The target, a (2Fe-2S)-binding protein from Amorphus: MSQIRPLSFRLNGVDTSVTVEPRRTVAEMLRSDLRLSGTTVGCEQGSCGSCTVIVDGEPVRACTLFAVQLEGRELRTIEGLARDGSIQALQEAFVEEDAVQCGFCTSGFLVLAAAALESDPFIEDEAIDALVSANLCRCTGYGPIRRAVRKAAKTTRRAT

The starting design, a 92-residue minibinder: MSELERKFWNMPPREVVEENGGDKKTVGYVLGNIIWVFLPDLNTEEEVELAQKVAYEVWEETGDYEEGKKRLLELLKDKDAYERAVEKVKRR

Co-folded model of the target and the binder:
Amino acid sequence: MSQIRPLSFRLNGVDTSVTVEPRRTVAEMLRSDLRLSGTTVGCEQGSCGSCTVIVDGEPVRACTLFAVQLEGRELRTIEGLARDGSIQALQEAFVEEDAVQCGFCTSGFLVLAAAALESDPFIEDEAIDALVSANLCRCTGYGPIRRAVRKAAKTTRRAT
Amino acid sequence: MSELERKFWNMPPREVVEENGGDKKTVGYVLGNIIWVFLPDLNTEEEVELAQKVAYEVWEETGDYEEGKKRLLELLKDKDAYERAVEKVKRR
């Protein structure tokens, strides 16, 4: 009872208020309180990266961040990125390169890549390969994902 | 992990579809994951099942994995087209 706290933040461009327990993670808040299930949770230890979201422009792992830390900040999730069209080139490339198999890891990679391409539209292939290595994928062996992000980076540069 | 997930876990989606072309459930699941990548708001059991049916319909009409992918992408770029495809599978 006395553990519940109000929280105000910007979610996918919309001012949002929720009441959360102090130890509620961002991932738990998204899935359970806000019913945004696109943020998947693999390990809850921060090692796999499937729960990647964007907080104030930085990719972070939603399972290791407490929701109360979002106070006054902006959170962007896979749902918001898909809705506003900012990851369309990434989505297309992932499908074209067969980087989507079970789909479990895909939202984390899409969000991570989106953050990187937003901060550096001219990111080089070597940096993309390093970026992709930060998240765990058990289905693809990483080749398709690297090709997809590289392809999307080229598409994004042409459109700017 | 289900037997279907275990099969798919280590197999590229083209191979799953090509080896299971008559199995509506397997093909719908594999190609339905493509739809979910574009539409992460699909959360209800009904929405997921309809997406899988749309995916299977596209594959059945094309008979070819690459053409099916291409057509799914076209549907996903046009929300009205996807909704019409959903309504079509509901009538069956």
């Amino acid at each position: 009872m006395s553990q519940i706290r109000p929280l105000s933040f910007r979610l996918n461009g919309v001012d949002t208020s929720v009441t959360v327990e102090p130890r509620r993670t961002v991932a738990e808040m998204l899935r359970s309180d806000l019913r945004l299930s696109g943020t998947t949770v693999g390990c809850e230890q921060g090692s796999c990266g499937s729960c990647t979201v964007i907080v104030d422009g930085e990719p972070v792992r939603a399972c290791t961040l407490f929701a109360v830390q979002l106070e006054g900040r902006e959170l962007r999730t896979i749902e918001g990125l898909a809705r506003d069209g900012s990851i369309q080139a990434l989505q297309e490339a992932f499908v074209e390169e067969d980087a989507v198999q079970c789909g479990f890891c895909t939202s984390g990679f899409l969000v991570l890549a989106a953050a990187a391409l937003e901060s550096d539209p001219f990111i080089e292939d070597e940096a993309i390969d390093a970026l992709v290595s930060a998240n765990l994928c058990r289905c693809t062996g990483y080749g398709p994902i690297r090709r997809a992000v590289r392809k999307a980076a080229k598409t994004t540069r042409r459109a700017t | 992990m289900s037997e279907l997930e275990r099969k798919f876990w280590n197999m590229p989606p083209r191979e799953v579809v090509e080896e299971n072309g008559g199995d509506k459930k397997t093909v719908g699941y594999v190609l339905g994951n493509i739809i979910w990548v574009f539409l992460p708001d699909l959360n209800t059991e009904e929405e997921v099942e309809l997406a899988q049916k749309v995916a299977y319909e596209v594959w059945e009409e094309t008979g070819d994995y690459e053409e099916g992918k291409k057509r799914l992408l076209e549907l996903l770029k046009d929300k009205d087209a996807y909704e019409r495809a959903v309504e079509k599978v509901k009538r069956r």

The site centers on a target helix carrying Q91, E92 and V95 and the following loop, with D98, Q101 and C102. Binder helices 3 and 5 reach both, while the binder's N-terminal region meets the loop. All structures and binding outcomes here come from computational prediction, not measurement. Each design is compared with its parent, the best design so far.

## Design 1: P13L, N33S

This pair ranks far lower than the starting design. In the parent, P13 in helix 2 rests against target D98 and Q101, and N33 in helix 3 hydrogen-bonds to the backbone of Q101 and C102. Serine may be too short for those bonds, but the variant has no reliable pose to inspect.

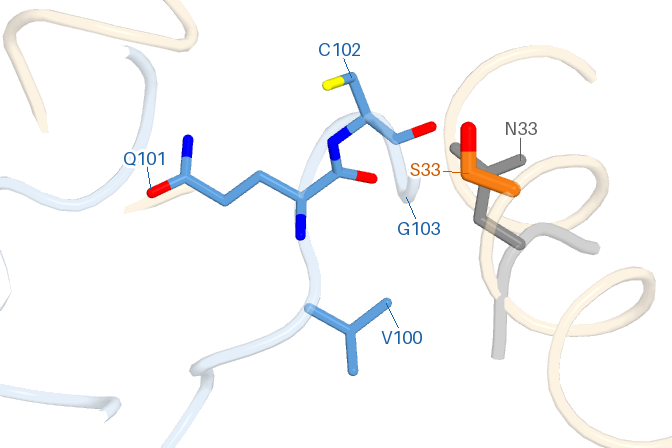
N33S overlaid on the parent's pose near target Q101 and C102, with the old side chain gray, the new orange and the target blue. Throughout, dashed lines are the polar contacts of just the one model drawn; a bond that most other predictions lack is treated as absent in the text.

## Design 2: W9K, M11E

Predicted binding is much weaker. The parent's W9, in helix 1, lies against target R138, and loop residue M11 bonds through its backbone to Q101. Both hydrophobic side chains become charged, but with no dependable pose the cause stays open.

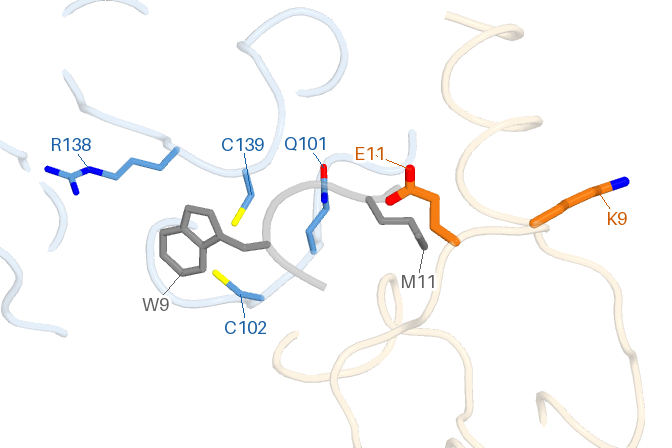
W9K and M11E on the parent's pose, beside target Q101 and R138.

## Design 3: Y29F, F38H, P40F, K69L

The design ranks far lower and cannot be placed confidently. In the parent, Y29 grazes target C102, F38 covers Q91 and E92, and P40 sits against I78, E79 and A82. Binder K69 forms a salt bridge with D98 and hydrogen-bonds to the backbone of V95 and E96. Leucine can do neither, one plausible cost among several.

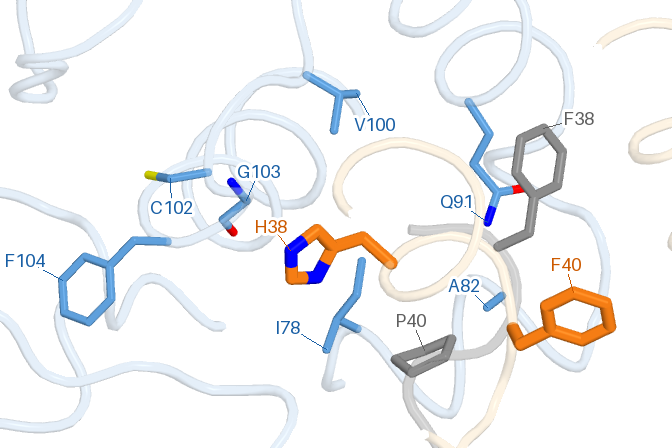
P40F and F38H on the parent's pose, near target I78, A82 and Q91.

## Design 4: W9F, N33M, L73M, K77N

This variant is predicted to bind far more weakly, and its placement is uncertain. Methionine lacks the polar group that N33 offers the target backbone. In helix 5, where L73 touches target V95, K77N removes the charge that pairs with E92. Either loss could contribute.

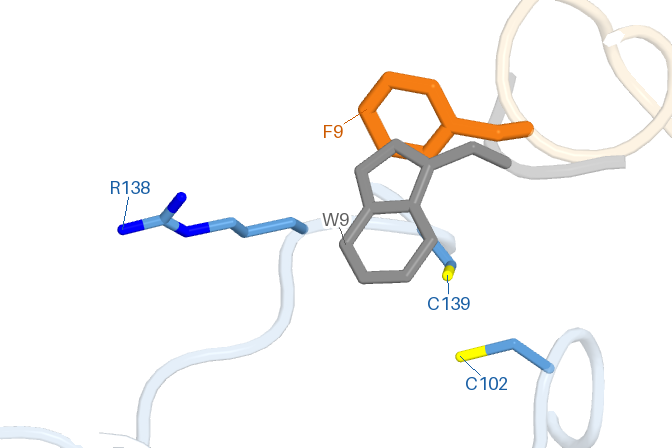
W9F on the parent's pose, with target C102, R138 and C139.

## Design 5: F38S, Y65K

The ranking falls sharply, and no convincing complex emerges. Serine gives up the ring that covers target Q91 and E92, while Y65K replaces a helix 5 hydrogen-bond partner of target D98. Offering that acid a positive charge is evidently not enough here.

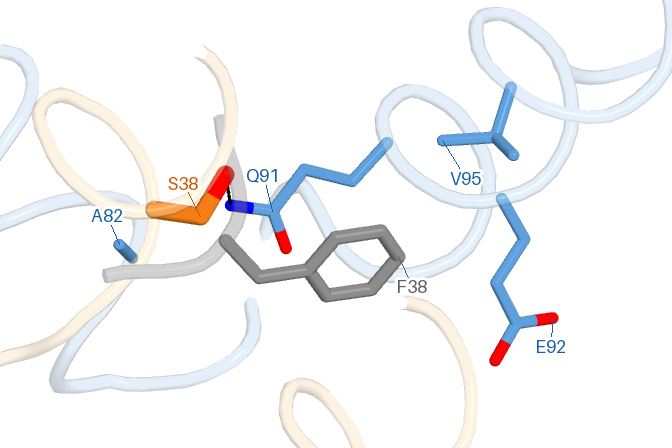
F38S with target Q91, E92 and V95.

## Design 6: P13K, N33W, D41K, N43T

These mutations rank far lower, leaving the pose unresolved. In the parent's loop after helix 3, D41 pairs with target R83 and N43 bonds to the backbone of R35. Lysine at 41 might repel R83, and tryptophan at 33 might crowd the target loop.

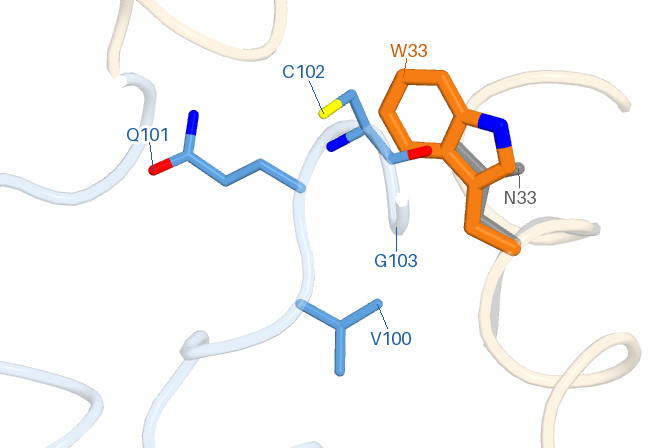
N33W on the parent's pose, beside target V100 through G103.

## Design 7: W9R, L31M, N33H, L73M

This design is predicted to bind more tightly and becomes the parent. Binder R9 lies against target C102, whereas W9 met R138. H33 keeps the hydrogen bond to the C102 backbone and adds packing there, but drops the bond to Q101. M73 reaches E92 as well as V95, position 31 still makes no consistent contact, and binder V37 loses its contact with T106.

Closer packing around C102 may explain the gain, though no mutation is isolated. L73M also appears in design 4, so it guarantees nothing alone.

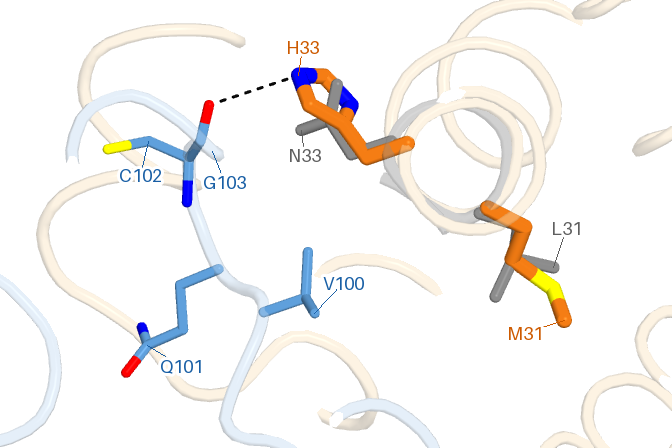
N33H and L31M, with target V100 through G103.

## Design 8: P40A, E66Y

The pair ranks far below the new parent. A40 keeps target I78 but loses A82, and Y66 removes a like charge near D98 without making a stable contact. Binder W36 and F38 gain contacts with T106 and Q91, while N43 loses its bond to R35. Proline's rigidity may help hold this binder loop in place.

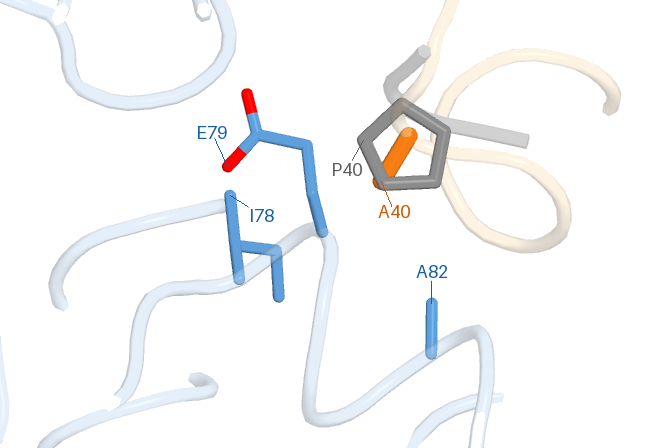
P40A beside target I78, E79 and A82.

## Design 9: R9Q, M11F, K69V, M73Y

Much weaker binding is predicted, with no trustworthy pose. The mutations disturb binder residues facing both the target loop and V95. As in design 3, a hydrophobic residue at 69 cannot pair with target D98, which may contribute.

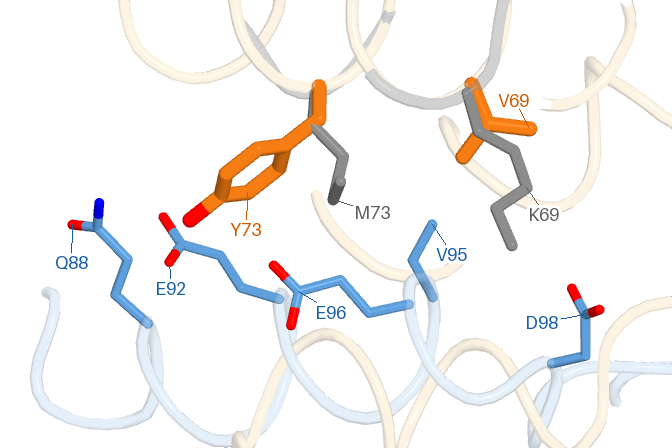
K69V and M73Y on the parent's pose, near target E92, V95 and D98.

## Design 10: R9K, P13Y

This combination ranks far lower. The binder shifts: K9 leaves target C102 for C43 and a salt bridge with E44, and Y13 meets C102 and F104 instead of Q101. The hydrogen bonds from binder M11 and N43 disappear, suggesting that attractive new contacts do not repay displacing the old ones.

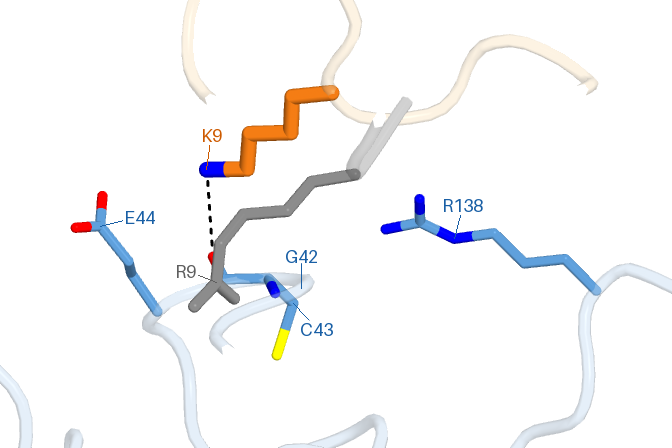
R9K near target C43 and E44, with the parent laid onto the new pose.

## Design 11: N43L, M73L

The variant is predicted to bind much more weakly. L43 only brushes target R35, since its side chain cannot hydrogen-bond, and L73 keeps V95 but loses E92. Both losses are plausible causes, and this design cannot separate them.

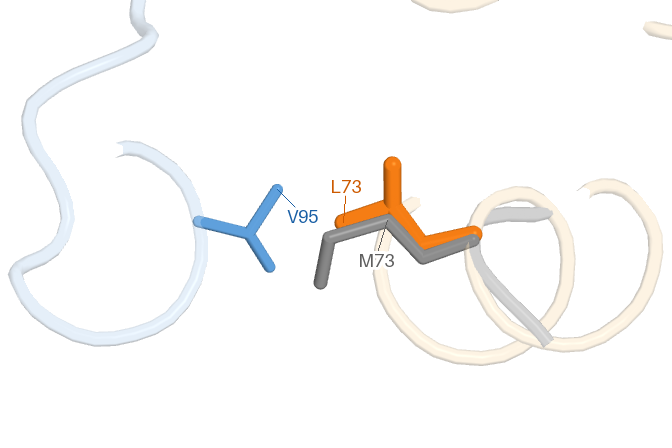
M73L at target V95, with the parent laid onto the new pose.

## Design 12: E47S, G68A

The pair ranks higher and is carried forward. Neither position, in helices 4 and 5 respectively, touches the target consistently before or after, although binder F8 gains a backbone hydrogen bond to Q101. Alanine favors helices more than glycine does and may steady the segment bearing Y65 and K69, but the contacts do not settle the cause.

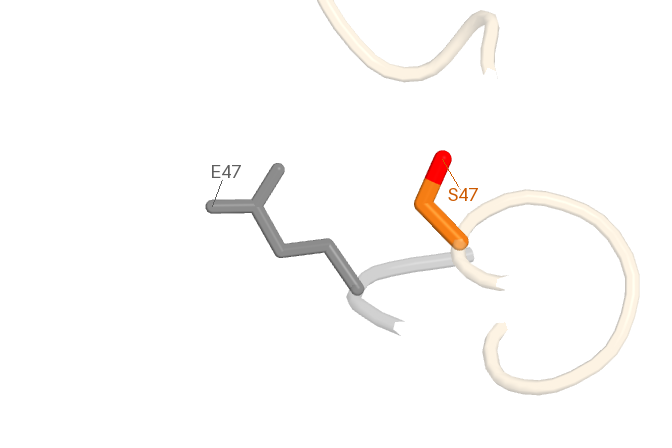
E47S, with no target residue near enough to draw.

## Design 13: P40F, D41I, Y65E, K69Q

Predicted binding drops steeply, and no credible pose remains. The parent's Y65 and K69 both engage target D98, so adding an acid and removing the positive charge probably makes that patch repulsive. Phenylalanine may also fit poorly against I78 and A82. Binder D41 only skims E79 in this parent.

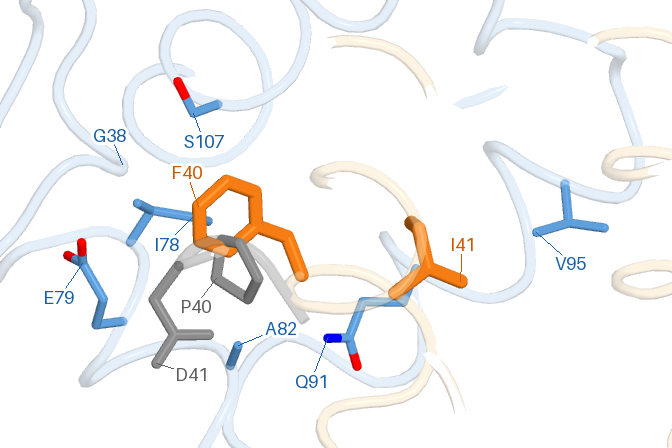
P40F and D41I near target I78, E79 and A82.

## Design 14: E5I, P13A, V37S, E66D

This set ranks far lower and has no well-defined pose. The parent's V37, in helix 3, nestles among target Q91, V95 and V100, a largely nonpolar setting that probably suits serine poorly. P13A also alters a contact with D98, while E66D keeps a negative charge and E5 has no regular partner to lose.

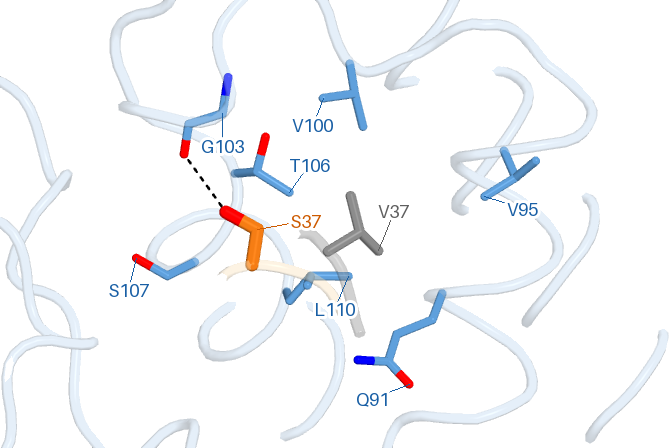
V37S among target Q91, V95 and V100.

## Design 15: E5R, P40V, Y65F, M73H

The result is far weaker predicted binding. Without its hydroxyl, F65 loses both the hydrogen bond and the packing with target D98. V40, like alanine earlier, keeps I78 but loses A82. H73 adds contact with E96 and R5 grazes F104, apparently too little to compensate.

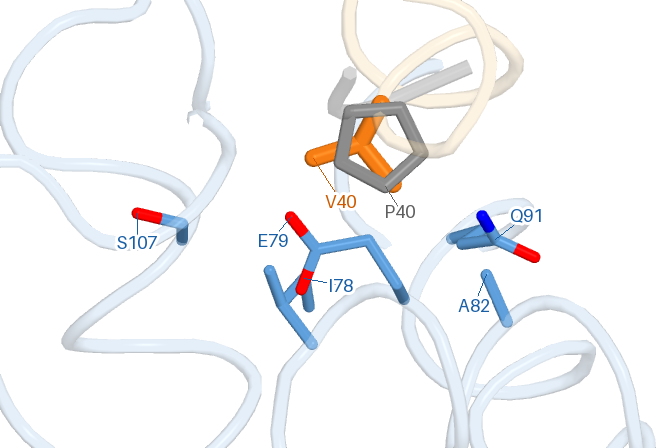
P40V beside target I78, E79 and A82.

## What this target wants

The best overall is design 12, which carries W9R, L31M, N33H, E47S, G68A and L73M and ranks far higher than the start: MSELERKFRNMPPREVVEENGGDKKTVGYVMGHIIWVFLPDLNTEESVELAQKVAYEVWEETGDYEEAKKRLMELLKDKDAYERAVEKVKRR

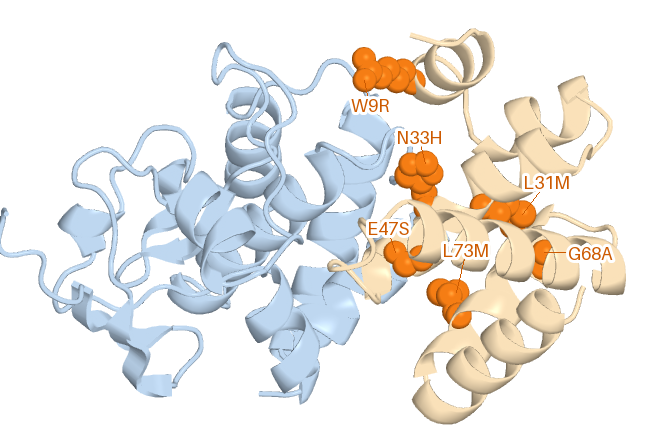
The final complex, with the target pale blue, the binder pale orange and side chains that differ from the start as orange spheres.

Because every design changes several residues, these preferences are inferences. The predictions favor hydrophobic side chains at binder positions 34, 37, 38 and 73 around target V95, and proline at 40 against I78 and A82. Nearby target acids call for polar partners: Y65 and K69 for D98, and K77 for E92. Binder N43 supplies another hydrogen bond, now to S37.

Along the target loop, the favored arrangement has binder F8 and R9 against C102, P13 against D98, and backbone hydrogen bonds from F8 and M11 to Q101. H33 is retained, though its C102 contacts do not persist in the final model.

The predictions argue against replacing P13 or P40, putting small polar residues at 37 or 38, and stripping the hydrogen-bonding groups from 43, 65 or 69. They favor preserving this interface while also exploring the helices behind it.